The starting design is an 88-residue minibinder that lays its first strand alongside a strand of phospholipase/carboxylesterase from Streptococcus suis. All structures and changes in binding described here are predicted, not measured.

Target: MRLSAFLDFWQDLDIRDYRQITFVGFSNGANFIMGLLAKQSNLADNYILLHPSALDYAFPMENSRAEILFTLGQNDQLVDQVALEHLVDDWQASAFPRANLVRFDKGHFLSQDELTYVGNWYQERIDKKT

Starting design: MSAFARSLRLLLAALQQRPEVDEDGEPYLLVPLGLPPPDDDDDDVVVAIDLRDGTARLVAVAAASADDERVRAKAEAAIREFNEERRR

Modelled complex:
């Protein structure tokens, strides 16, 4: 899917009634969300990027309030782990101070431990007191 | 069941682990993109899901392919099965 096609889809949604909005992507979907964040960092409140690649995007210098979780399978041969760690450090130091990376002892597939972690991370952010 | 539908059900189950609390009706929107494993039928799929009152409801769908109706049917089936499993 192209970024412009997603933005057209997004513009047609009435999102005003939602307390929080969360984007979740895996692999190519996570990479797509990184591209969205590089272009517009305010589309959602929470972003869950599962097993993304270390993509080189230019970002605005202004800080975002976005809560971002990156996950990495330590045995995932499709991902350059060192490059992803450096990418997340750069994101934390620039536009996304609330970005965090968590590693799991799995390869390409999502593990139950990873899904459990993600669920808890999500629940903490959809706090009913916002 | 397609890989997309299976992944969507797993995600919903993971994110809705504690649905018991007070049913205040505050809505949350979940937007999955490219669910695992993405190699099933090469669709880049976006769905928007209303998470309200401990249930999931499909509000919109888009796919990179032109067949939104097929993607919608898969998403609706997965969501229905998720909701049914929770009621047990």
């Amino acid at each position: 899917m192209r970024l412009s096609a997603f933005l057209d889809f997004w513009q047609d949604l009435d999102i005003r009634d939602y307390r929080q909005i969360t984007f979740v992507g895996f692999s190519n979907g996570a990479n797509f969300i990184m591209g969205l964040l590089a272009k517009q960092s305010n589309l959602a409140d929470n972003y869950i990027l599962l097993h993304p690649s270390a993509l080189d995007y230019a970002f605005p210098m202004e800080n975002s309030r976005a809560e971002i979780l990156f996950t990495l399978g330590q045995n995932d041969q499709l991902v350059d782990q060192v490059a992803l760690e450096h990418l997340v450090d750069d994101w934390q130091a620039s536009a996304f101070p609330r970005a965090n990376l968590v590693r799991f002892d799995k390869g390409h597939f999502l593990s139950q431990d990873e899904l459990t972690y993600v669920g808890n991370w999500y629940q903490e952010r959809i706090d009913k007191k916002t | 069941m397609s890989a997309f539908a299976r992944s969507l059900r797993l995600l919903l189950a993971a994110l809705q682990q504690r649905p018991e609390v007070d049913e205040d009706g505050e809505p949350y929107l979940l937007v999955p993109l490219g669910l695992p494993p993405p190699d099933d039928d090469d669709d880049d799929v976006v769905v928007a899901i209303d998470l309200r009152d401990g249930t999931a409801r499909l509000v919109a769908v888009a796919a990179a392919s032109a067949d939104d109706e097929r993607v919608r049917a898969k998403a609706e089936a997965a969501i229905r099965e998720f909701n049914e499993e929770r009621r047990r």

Binder residues P27, L29, V31 and L33 make backbone hydrogen bonds along the target's R19 to V24 stretch, while their side chains meet target F6, W10, Y18 and F23. The binder's first helix rests against target L115, V118 and Y122. Each mutant is built on and compared with the best binder so far, the working design, which only a predicted gain replaces.

The first mutant pairs D to F at position 44 with A to N at position 63, for a large predicted loss. Binder D44 hydrogen-bonds to the backbone of target M1, which A63 only grazes. A phenylalanine side chain cannot make that bond, but the mutant has no reliable placement, so the cause is uncertain.

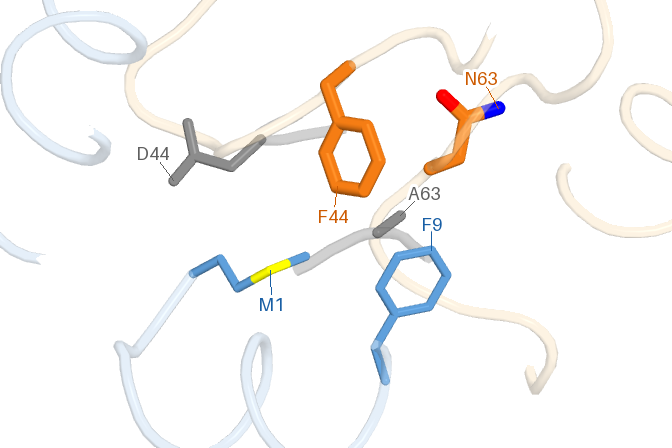
D to F at position 44 and A to N at position 63 are overlaid on the earlier pose, with old side chains gray, new ones orange, and target M1 and F9 blue. Dashes in these pictures mark polar contacts in a single prediction; only those that persist from model to model count as bonds in the text.

L to R at position 10 and P to V at position 38 bring a predicted gain. Where leucine only brushes target L115, arginine lies against it and hydrogen-bonds to the backbone of target L110. That longer, polar reach may help, since position 38 makes no lasting contact either way, though the edits are not tested separately. Both enter the working design.

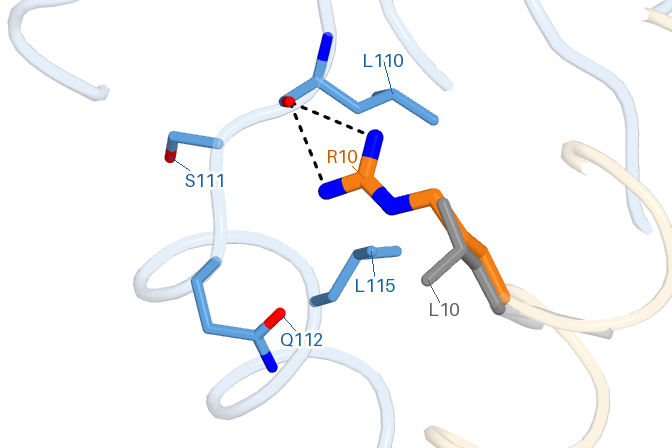
L to R at position 10 is shown near target L110, Q112 and L115.

Combining L to N at position 15, R to Y at position 18 and L to Y at position 29 gives a large predicted loss. In the working design, L15 meets target V118 and Y122, R18 forms a salt bridge with target D127, and L29 nestles among target W10, Y18 and I21. Any of these could suffer, but the new contacts cannot be modelled reliably.

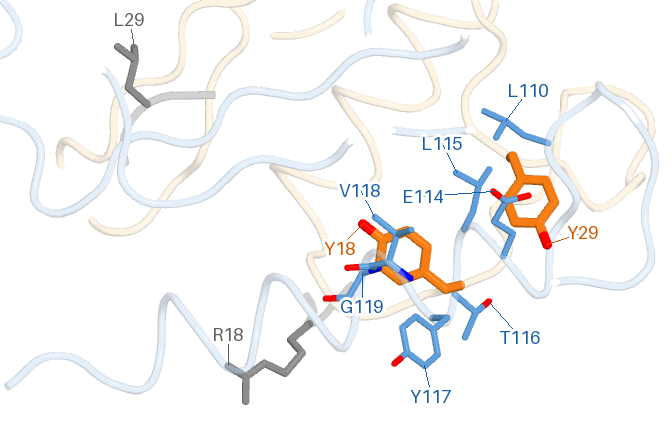
L to Y at position 29 and R to Y at position 18 are overlaid on the earlier pose, with target L115, V118 and G119.

P to M at position 27 and D to E at position 50 result in a predicted loss. Glutamate keeps the hydrogen bond to target Y18, but the binder slides: position 27 pairs its backbone with target Q20 and T22 instead of R19, and binder Y28 loses its bond to target I126. Proline may help hold the strands in register.

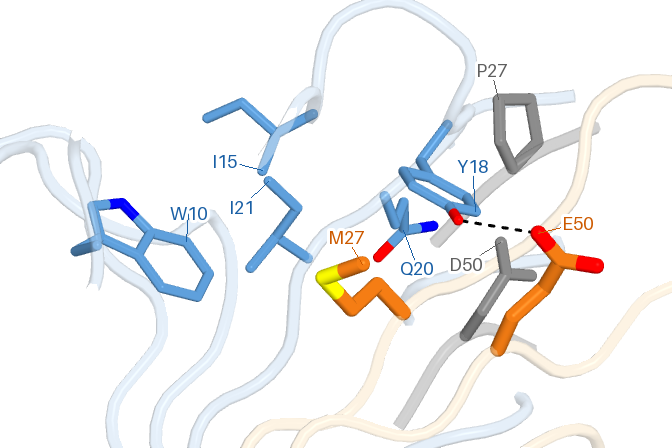
P to M at position 27 and D to E at position 50 appear near target W10 and Y18, with the old binder overlaid on the new pose.

With L to Q at position 29 and L to P at position 51, the predicted loss is large. No dependable pose emerges. Polar glutamine probably suits target W10 and I21 poorly, while proline could distort a binder loop that only skims target Y122.

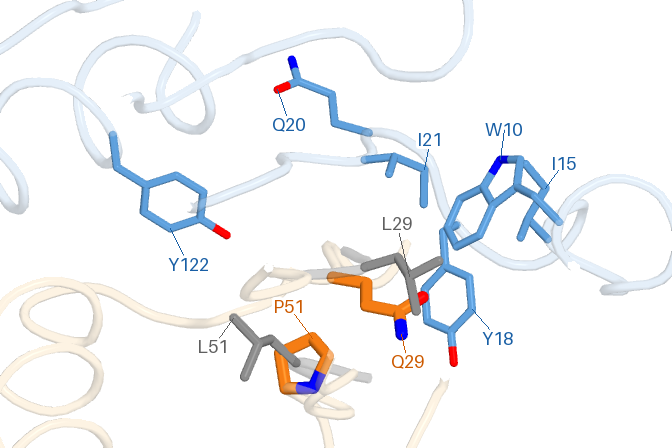
L to Q at position 29 and L to P at position 51 are shown with target W10, Y18, I21 and Y122.

Q to R at position 17 and P to I at position 27 produce a predicted loss. Position 17 stays at the fringe of target Q123. Isoleucine gives up proline's contact with target Y18 and its backbone bond to R19, again suggesting that the rigid ring shapes the entry to the strand.

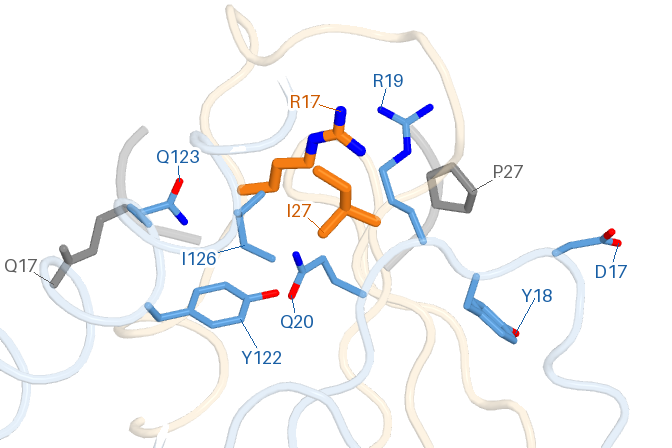
P to I at position 27 and Q to R at position 17 appear with target Y18, R19 and Q123.

L to F at position 30 with L to W at position 33 also yields a predicted loss. Position 30 keeps target V24 but lets go of T22. Tryptophan adds contact with target G29 and a backbone bond to F26, yet leaves F23 and I33. One or both rings may fit less well than leucine.

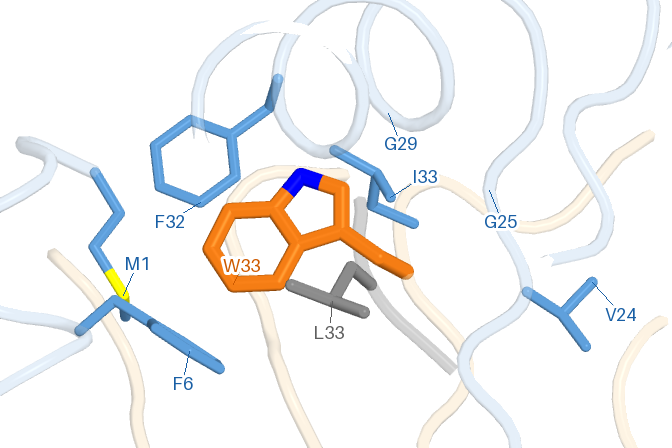
L to W at position 33 is shown among target F6, G29, F32 and I33.

D to A at position 50 and A to G at position 64 lead to a large predicted loss. The new alanine touches target Y18 and I21 but lacks aspartate's hydrogen bond to Y18, and glycine loses a faint contact with target M1. The binder adopts a different pose, so that bond may help orient it.

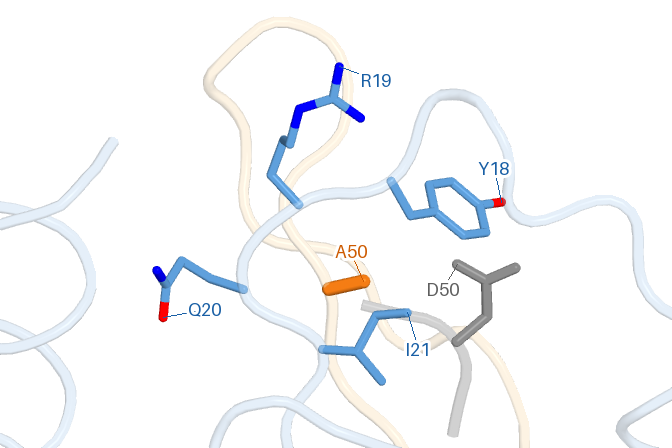
D to A at position 50 appears near target Y18 and I21, with the old binder overlaid on the new pose.

Together, R to A at position 10, L to F at position 15 and L to G at position 33 give a predicted loss. Alanine drops the bond to target L110, and phenylalanine adds target V24 and I48 but loses a backbone bond to Q123. Glycine abandons target F6, F23, F32 and I33 and the backbone pairing with V24, plausibly the greatest cost.

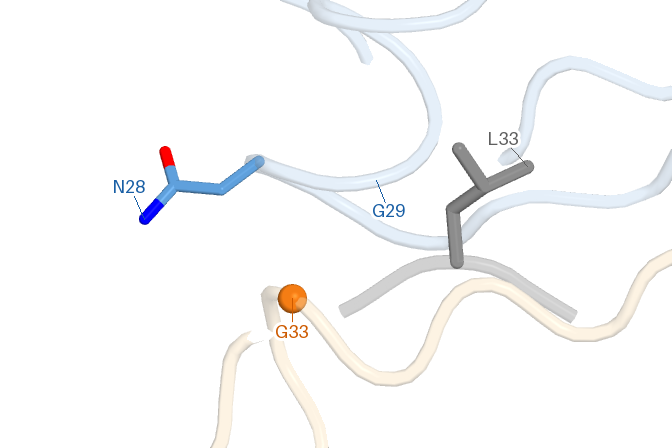
L to G at position 33 appears near target N28 and G29, with the old binder overlaid on the new pose.

A to E at position 14 and A to S at position 63 leave predicted binding about the same. Position 14 still meets target L115, and position 63 still grazes target M1. Glutamate gains a hydrogen bond to target Q112 while binder R10 loses its own, perhaps an even trade. Neither edit is kept.

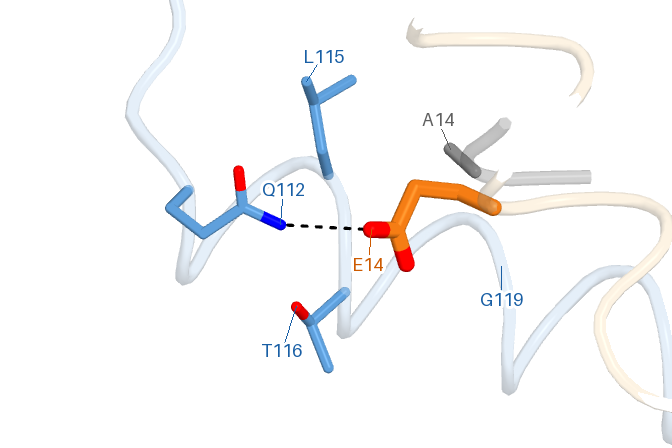
A to E at position 14 is shown beside target Q112 and L115.

L to F at position 15, R to F at position 18 and L to M at position 29 make little predicted difference. Position 15 exchanges target V118 and Q123 for I48, the salt bridge to target D127 disappears, and binder L11 leaves target V24. Methionine retains leucine's contacts and adds target I15, which may compensate.

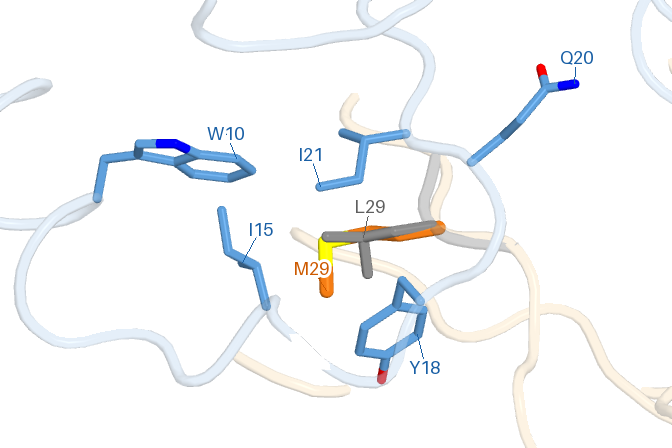
L to M at position 29 is shown among target W10, I15, Y18 and I21.

A to P at position 14, L to V at position 29 and V to L at position 46 add up to a large predicted loss. The originals touch target L115, the patch around W10, and M1, F6 and F9, respectively. Proline may disrupt the helix and valine may lack reach, but the pose is too uncertain to tell.

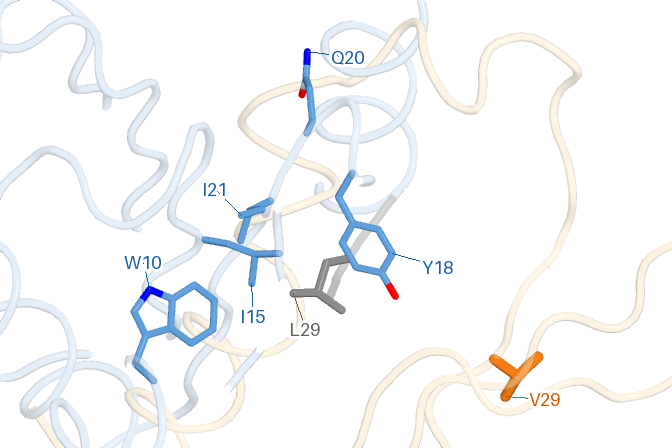
L to V at position 29 is overlaid on the earlier pose near target W10, Y18 and I21.

R to L at position 10 plus L to G at position 33 brings a large predicted loss. Position 10 lets go of target L110 and L115. Glycine keeps the backbone bond to target V24 but has no side chain to offer F6, F23, F32 and I33, suggesting that strand pairing alone is not enough.

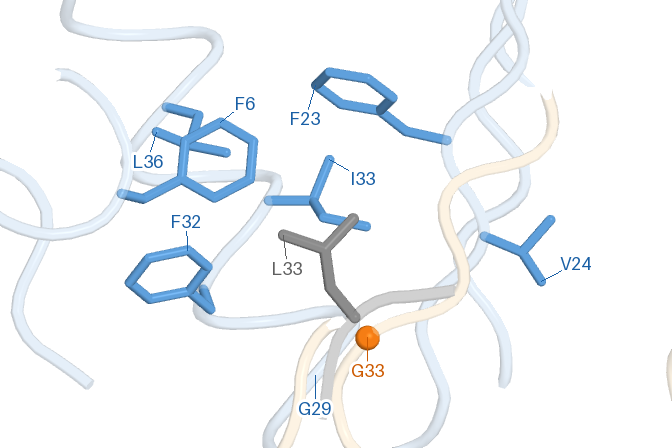
L to G at position 33 is shown among target F6, F23, F32 and I33.

After Q to L at position 16, R to H at position 18 and Y to F at position 28, predicted binding is essentially unchanged. Position 16 still skims target Q123. Histidine forfeits the salt bridge to target D127, and phenylalanine the hydrogen bond to I126 and contact with K129, so these interactions seem dispensable.

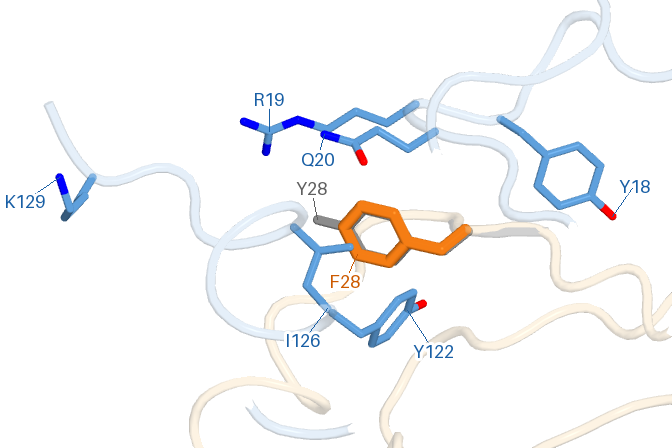
Y to F at position 28 appears with target R19, Q20, I126 and K129.

For A to P at position 14, L to M at position 29 and A to F at position 60, the predicted loss is large. There are no trustworthy new contacts to inspect. Since methionine is tolerated in an earlier mutant, suspicion falls on proline in the helix or on phenylalanine crowding target F9, where alanine fits.

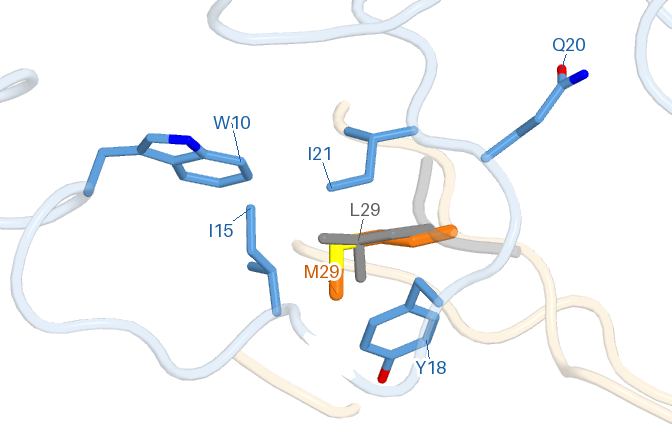
L to M at position 29 appears with target W10, Y18 and I21.

Y to L at position 28, T to R at position 55 and A to K at position 62 deliver a predicted gain. Leucine stays against target Q20 and I126, shedding R19, K129 and the hydrogen bond. Position 55 has no lasting contact either way. Lysine keeps target F9 and also reaches M1, which may help, though no edit can be credited alone. All three are kept.

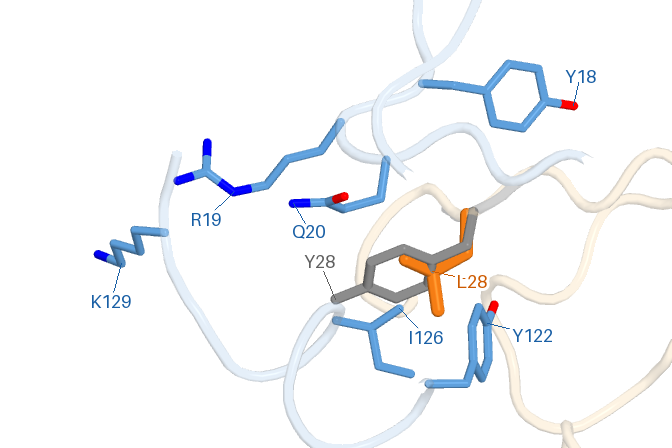
Y to L at position 28 is shown with target R19, Q20, I126 and K129.

That mutant is the best overall, carrying R10, V38, L28, R55 and K62 for a large predicted gain over the start, with a confidently modelled interface.

Final design: MSAFARSLRRLLAALQQRPEVDEDGEPLLLVPLGLPPVDDDDDDVVVAIDLRDGRARLVAVKAASADDERVRAKAEAAIREFNEERRR

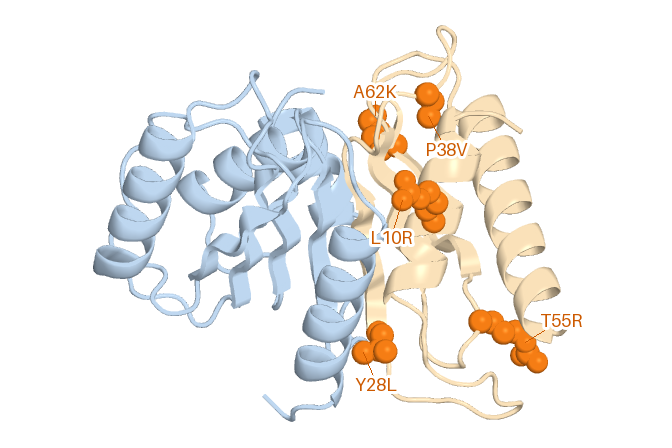
The final complex shows the target in pale blue and the binder in pale orange, with side chains that differ from the start as orange spheres.

The predictions favor a binder strand paired with target R19 to V24, entered through proline at position 27 and lined with hydrophobic side chains: leucine or perhaps methionine at 29, valine at 31, and leucine at 30 and 33. Around it, they favor aspartate at 50 for a hydrogen bond to target Y18, a hydrophobic residue at 15 against target Y122, and possibly long side chains at 10 and 62 to reach target L115 and M1. Binder positions 18 and 28 look more forgiving. Judging from combined edits, the things to avoid are proline within the first helix, replacing the proline at 27, polar residues at 15 or 29, alanine at 50, and either glycine or a bulky ring at 33.